User: The target is tRNA pseudouridine synthase A from Gammaproteobacteria.

Target sequence: MAESHLRPFSTDTLPQGQRIAIRVEYDGSAYSGWQSQPHLPHVRTVQSEVENALATIANAQIRIYCAGRTDTGVHATAQWVHFDAPCARSLKSWVFGGNAQLPATIRIADARAVAEDFHARHSATARQYDYLIANAPVPSALLANRLLWVRQPLDHRRMRRSLLPLLGEQNFSAFRAASCQSTTPMRFMESVETYRRGDIVQIRVVANAFLHHMVRNIVGSCLQVGLGDKAEDWLGELLTLGDRTRAAATAPSHGLYLSGVRYPEDTGLSTSVELPFFPSATQE

Starting minibinder: DKLVKKVVKLLDKELKKAYPPRDGKIRVKLDSVEPGKNNKIKARVTVIFIDENGKKSTALKIDIEIDPSLSVKENFLKSLKKIRRNKYPDDDY

Structure prediction before any mutation:
Amino acid sequence: MAESHLRPFSTDTLPQGQRIAIRVEYDGSAYSGWQSQPHLPHVRTVQSEVENALATIANAQIRIYCAGRTDTGVHATAQWVHFDAPCARSLKSWVFGGNAQLPATIRIADARAVAEDFHARHSATARQYDYLIANAPVPSALLANRLLWVRQPLDHRRMRRSLLPLLGEQNFSAFRAASCQSTTPMRFMESVETYRRGDIVQIRVVANAFLHHMVRNIVGSCLQVGLGDKAEDWLGELLTLGDRTRAAATAPSHGLYLSGVRYPEDTGLSTSVELPFFPSATQE
Amino acid sequence: DKLVKKVVKLLDKELKKAYPPRDGKIRVKLDSVEPGKNNKIKARVTVIFIDENGKKSTALKIDIEIDPSLSVKENFLKSLKKIRRNKYPDDDY
Repeated sequence: MAESHLRPFSTDTLPQGQRIAIRVEYDGSAYSGWQSQPHLPHVRTVQSEVENALATIANAQIRIYCAGRTDTGVHATAQWVHFDAPCARSLKSWVFGGNAQLPATIRIADARAVAEDFHARHSATARQYDYLIANAPVPSALLANRLLWVRQPLDHRRMRRSLLPLLGEQNFSAFRAASCQSTTPMRFMESVETYRRGDIVQIRVVANAFLHHMVRNIVGSCLQVGLGDKAEDWLGELLTLGDRTRAAATAPSHGLYLSGVRYPEDTGLSTSVELPFFPSATQE
Repeated sequence: DKLVKKVVKLLDKELKKAYPPRDGKIRVKLDSVEPGKNNKIKARVTVIFIDENGKKSTALKIDIEIDPSLSVKENFLKSLKKIRRNKYPDDDY
């Protein structure tokens, strides 16, 4: 049996100037989001931790660029970033050296040499988010910061149907943060799915991009449908009205995972990453 | 041909306007033109991001279909819709 999956990173030295893409996994609980905030020196961010770790390995400053920013407390299994290497190093050196410098809550989980015209944000054609809900009579102590606990029974099939009107190109004004500075509320929702495995309800969405708080605002309203407090056509009605104040409160961040980024096939970077402590969900 | 170039020029203008990132700008370039099905034209275009230092990256490579029986505006709107299914310019999240 081949053991290549345990030694996946090339030791071949890559030249100075090589563009490198890395997949970053993180527990967002300890961080005030992805985006570095240098004007707030006591704030921990995922970006600054990764930049500092890479800079230590390179003995030079490194700027990284991500596929999509995540808010305070939001997790990721598949945040892709890129940087240009300021020195000659192997992929193995960046991964193992970087991880030796990172706190246990942030991991470089993959690394690839990419073309100089690759951009982690601008080359991405879709992002995938998963929102995880523990629908159980008591909360889990071990998963308190990984899942949203909901005690009342959720009707996941009603929730699934309530999301269908969101498919396609839509005006998502009803689900954008008041502070959102996007130039347009238009987005293309490629896929919406809802699964249930035992006590875990999982909402998965794929779009070309998202507005600020969009997934959490959608989930917040979807929960009201799942509880039976709103009709299953309610999210479609909210979409038509376009008024955020008519929708439900924003769902908590600790249930949300950036779980996939789609890039063009010729990049060799592709697809969703399974959530690390759940087996692959089997859709009902 | 002239119709294809006019459509691509409109796409370039619209995406520049709709994509005001602090960190750069966007351009649309015609790569090639070939015959399509049913007397239509297949045009290959690249959407390019240009950062504040002038460095270029590829945001999207896509084929658009140009119908000579339709106006410039009709072809432009159809092509814009196809681009937006895969790429929206202000994509911070």

The structures and effects on binding discussed here come from a structure prediction model, so they are presumably sensible guesses, but none is a measurement.

The first candidate is A59->L, in the binder's third strand, where alanine grazes the target's H122, S123 and T125. How does it fare?

Model: It ranks far lower than the start, which remains the incumbent. The model cannot place the mutant with confidence. There is probably too little room here for leucine.

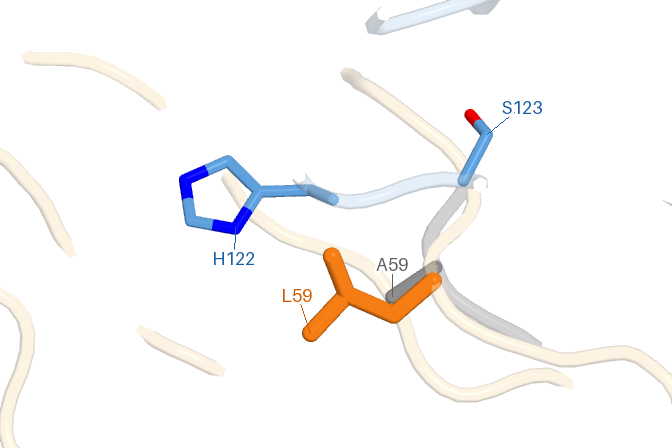
A59->L beside target H122 and S123, with the old side chain gray, the new one orange and target residues blue. Dashes in these pictures mark polar contacts in a single prediction; the description keeps to bonds found in a majority of the models.

User: On the same strand, binder K55 sits near the target's R19, another positive charge. What about K55->Q?

Model: The ranking is essentially unchanged, and the incumbent stays. Glutamine only brushes R19. Removing the like charge brings no evident gain, so the repulsion is probably weak.

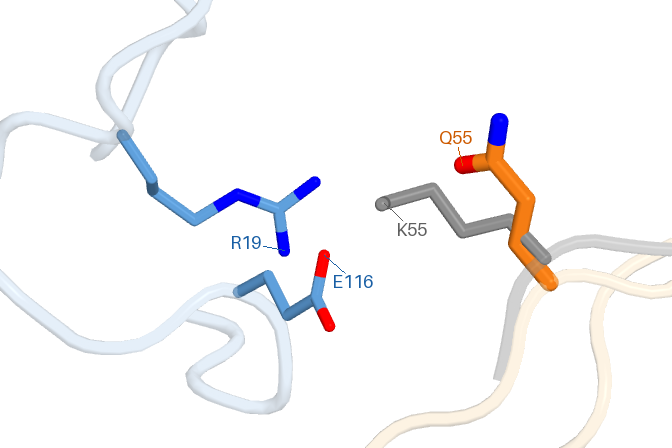
K55->Q with target R19 and E116.

User: Next is L60->M, also in that strand. The leucine makes light contact with target T125.

Model: This ranks far lower and is dropped. Methionine has no lasting target contact. Neighboring binder residues gain contacts, but in the binder's tail D90 loses a hydrogen bond to target R187, and D91 its bonds to target R127. Leucine's branched shape may help hold strand and tail in position together.

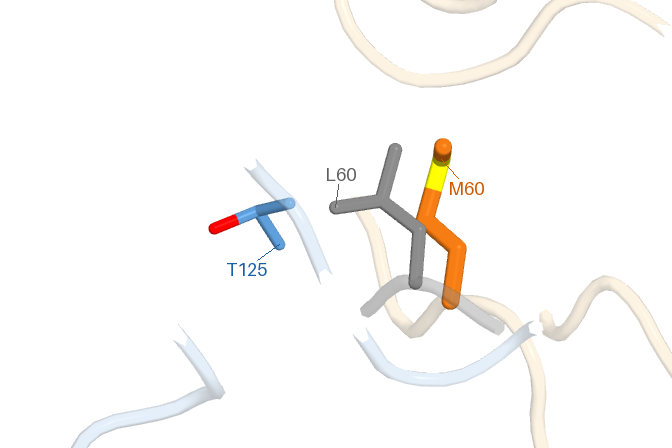
L60->M near target T125.

User: In the binder's second helix, R85 rests against target F188, and N86 skims target A124, T125, N208 and R262. What does R85->K + N86->Y do?

Model: It ranks higher and becomes the incumbent. Lysine keeps the contact with F188, while tyrosine settles against T125. The ring plausibly covers more surface than asparagine, though neither mutation can be credited separately.

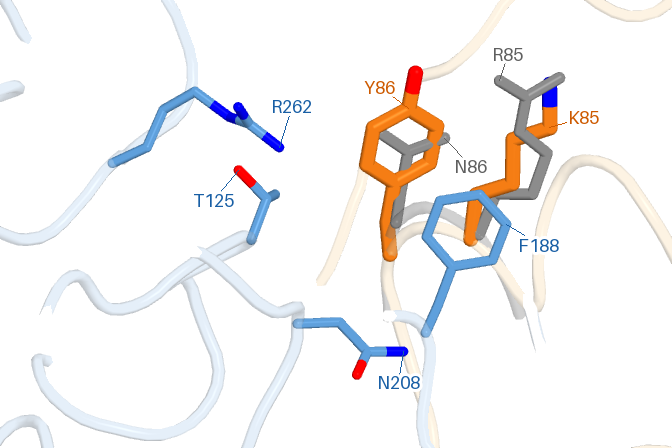
R85->K + N86->Y with target T125, F188, N208 and R262.

User: Now R22->Y + Y93->E. Binder loop residue R22 has no persistent target contact in the incumbent. The terminal Y93 lies against target R69, F210 and H212, hydrogen-bonding to R69 and to F210's backbone.

Model: The candidate ranks far lower, so the incumbent holds. The binder adopts a different pose, and neither new residue keeps hold of the target. Trading an aromatic anchor for a smaller, charged side chain is the likely cause, although R22->Y may contribute.

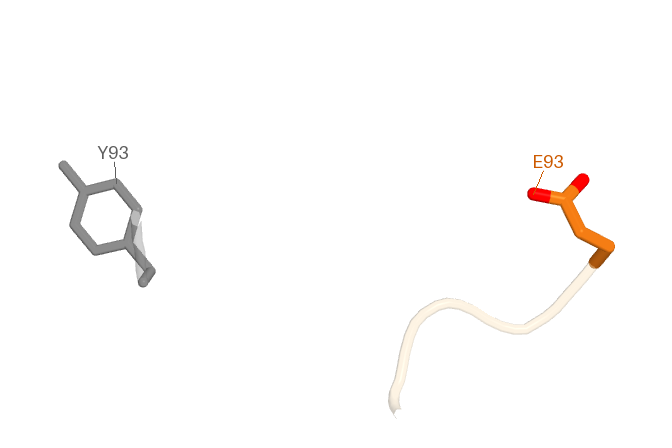
Y93->E, with the old binder laid onto the new pose and no target residue near enough to draw.

User: Binder R84, in the second helix, forms a salt bridge with target E169 and a backbone hydrogen bond with target N208. In the following loop, K87 hydrogen-bonds to the backbone of target H122 and A124. How about R84->E + K87->Q?

Model: It ranks far below the incumbent and is discarded. No reliable placement emerges. Glutamate would face the negative E169, and glutamine lacks lysine's charge for engaging backbone carbonyls. Either could be responsible.

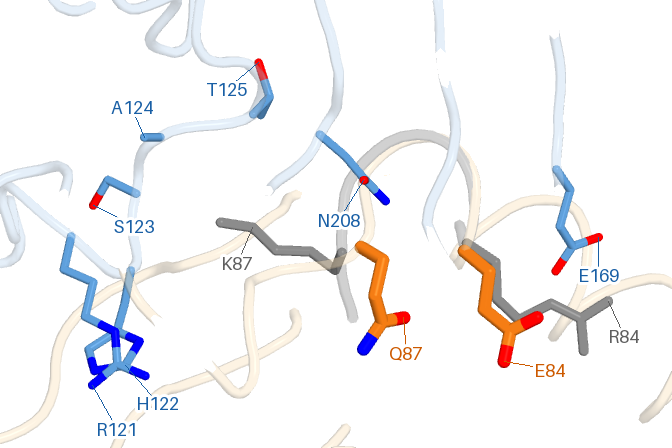
R84->E + K87->Q with target R121 through T125, E169 and N208.

User: What of L60->Q + K85->E? Binder L60 lightly touches target T125, and K85 leans on target F188.

Model: The pair ranks far lower and is not kept. Its binding position is uncertain. Glutamine could disturb the hydrophobic packing around position 60, consistent with the methionine result. Glutamate may also suit F188's ring poorly and be repelled by nearby target E169.

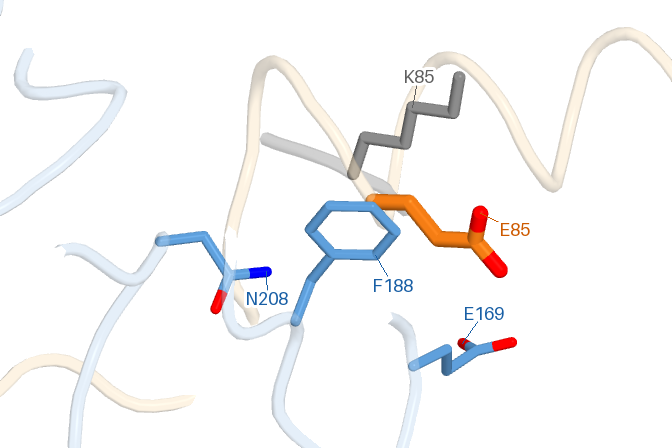
K85->E, laid onto the earlier design's pose, with target E169, F188 and N208.

User: Then comes A59->Q + Y93->L. Binder A59 sits lightly against target H122, S123 and T125, while Y93 engages target R69, F210 and H212.

Model: The incumbent stays, as this ranks far lower. The model finds no convincing arrangement for the complex. Glutamine may crowd position 59, as leucine seems to, so the result cannot tell us whether a nonaromatic hydrophobe would suffice at 93.

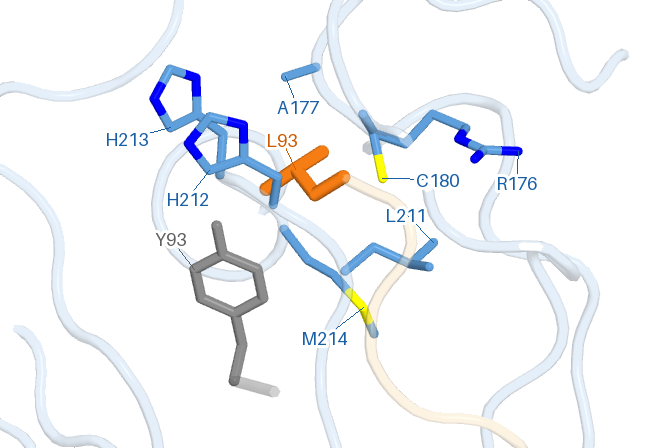
Y93->L, laid onto the earlier design's pose, with target residues including L211, H212 and H213.

User: Binder K61, in the third strand, forms a salt bridge with target D266. The tail's D91 forms one with target R121, plus a backbone hydrogen bond with target R127. What happens with K61->V + D91->A?

Model: It ranks about level, leaving the incumbent in place. Valine has no stable target contact, and alanine just grazes target A67, R121, R127 and A209. Both salt bridges appear dispensable, perhaps because water competes for these charges, though opposing effects could cancel.

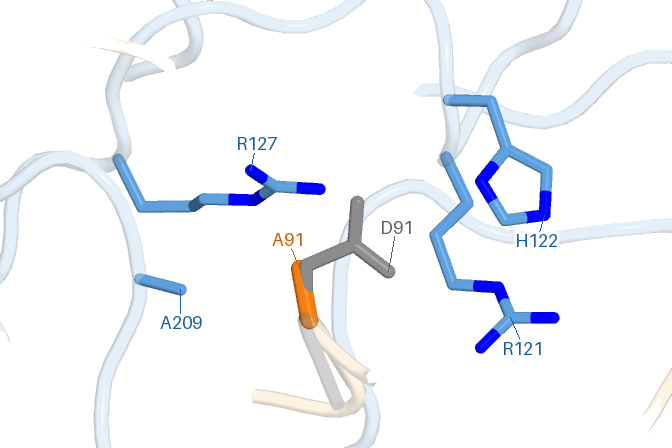
K61->V + D91->A, showing position 91 with target R121, H122, R127 and A209.

User: And K61->E + Y88->F? Binder K61 pairs with target D266. Y88, in the tail, hydrogen-bonds to target E169 and nestles against it, T184 and M186.

Model: The two rank about the same, and the incumbent is retained. Glutamate puts a like charge near D266. Phenylalanine loses the hydrogen bond but lies against target R187, N208 and A209. Binder D91 switches its salt bridge from target R121 to R69, and backbone hydrogen bonds from D90 and D91 disappear. The hydroxyl at 88 and the charge at 61 both seem optional.

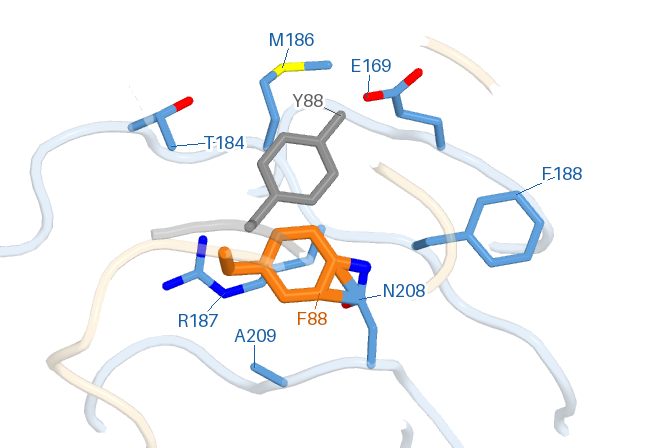
K61->E + Y88->F, showing position 88 with target residues including E169, R187, N208 and A209.

User: K16->H changes the binder's first helix, where the lysine makes no sustained target contact. What is the outcome?

Model: It ranks higher, making it the new incumbent. Histidine makes no sustained contact either. Elsewhere, binder Y19 now rests on target T184, and binder R84 gains packing against target E169 as Y88 loses it. A subtle repositioning may help, but the contacts give no direct explanation.

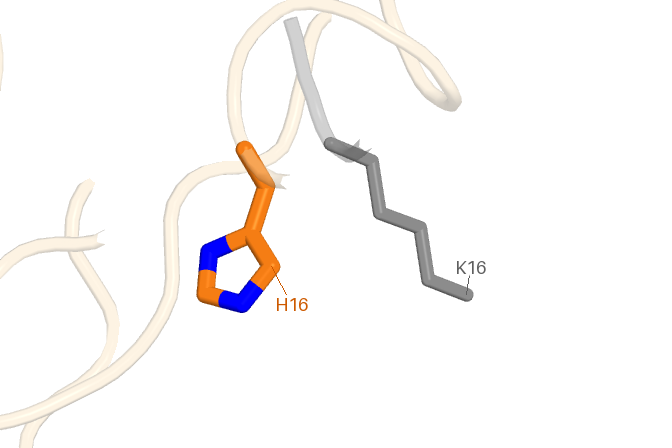
K16->H, with no target residue near enough to draw.

User: Next is A18->L + Y88->L. Binder A18, in the first helix, brushes target T183. Y88 hydrogen-bonds to target E169 and fits against target T184, M186, R187 and N208.

Model: This one ranks far lower and is set aside. Neither leucine maintains contact with the target. Leucine may fit the site at 88 less well than a ring does, and extra bulk at 18 could push the helix away. The two effects cannot be separated.

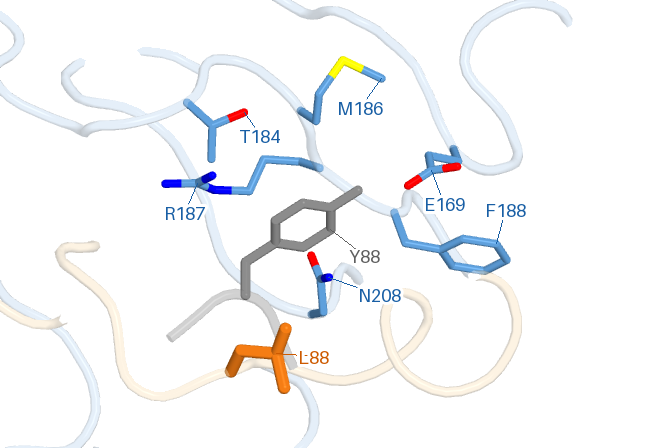
A18->L + Y88->L, showing position 88 with target residues including E169, T184, M186 and R187.

User: How does A43->G + Y88->P compare? Binder A43, in the second strand, has no regular target contact, and Y88 bonds to target E169 while touching T184, M186, R187 and N208.

Model: It ranks lower, and the incumbent carries on. Glycine also stays clear of the target. Proline sits against target R187, N208 and A209 but gives up E169, T184 and M186. Binder D90 and D91 gain contacts, while Y93 loses target L211. Proline may partly stand in for the aromatic ring, and glycine may loosen the strand.

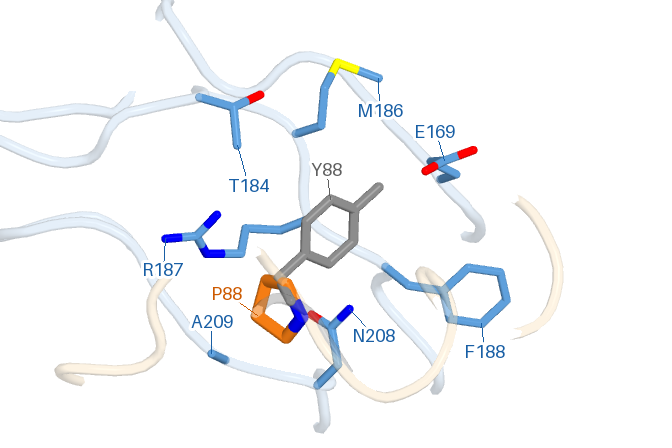
A43->G + Y88->P, showing position 88 with target residues including R187, N208 and A209.

User: What about K61->R + P89->Y? In this incumbent, binder K61 has no dependable target contact, and P89 in the tail just reaches target H122.

Model: The candidate ranks lower and is not adopted. Arginine forms salt bridges with target D117 and D266, but tyrosine finds no steady partner, and binder F49 and S57 lose contact with target H119. Since position 61 seems tolerant, losing proline's constraint on the tail is the likelier cause, though it is not isolated.

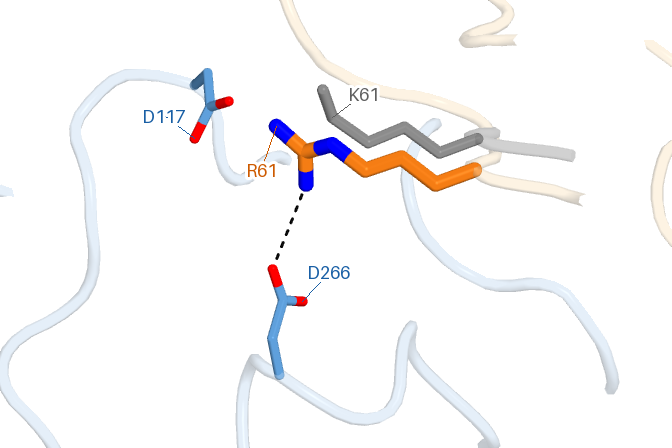
K61->R + P89->Y, showing position 61 with target D117 and D266.

User: Which design is best overall?

Model: The one carrying K16->H + R85->K + N86->Y. It ranks far higher than the start, with a confidently predicted interface.

Final sequence: DKLVKKVVKLLDKELHKAYPPRDGKIRVKLDSVEPGKNNKIKARVTVIFIDENGKKSTALKIDIEIDPSLSVKENFLKSLKKIRKYKYPDDDY

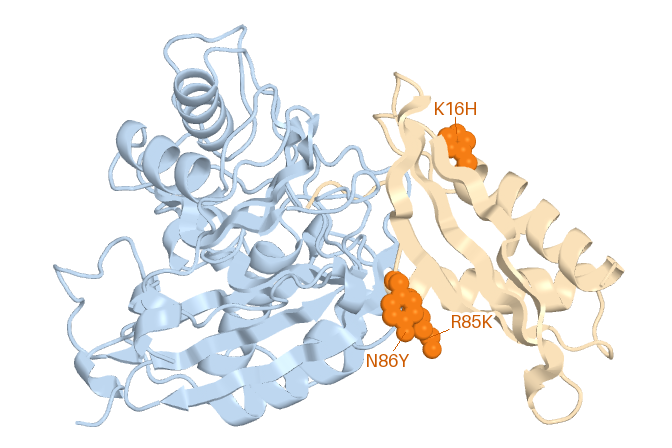
The final complex, with the target pale blue, the binder pale orange and side chains that differ from the start as orange spheres.

User: So what does this target want from a binder?

Model: The predictions favor a strand, helix and tail working together. In the strand, binder T58 hydrogen-bonds to target D117 and S123, with a small residue at 59 and leucine at 60. The helix offers positive R84 to target E169, K85 to F188 and the ring of Y86 to T125, while H16 helps indirectly from the other helix.

In the tail, they favor K87 against the target's backbone, an aromatic residue at 88, proline at 89, and tyrosine at 93 against target R69, F210, L211 and H212. Binder D90 and D92 meet target R187, R69 and R121, although neither aspartate is mutated in any candidate. The charges at binder 55, 61 and 91 look negotiable.

They disfavor bulk at 59 and replacing L60. Acidic residues at 84, 85 or 93 and nonaromatic ones at 88 also look best avoided, though that evidence comes only from paired mutations.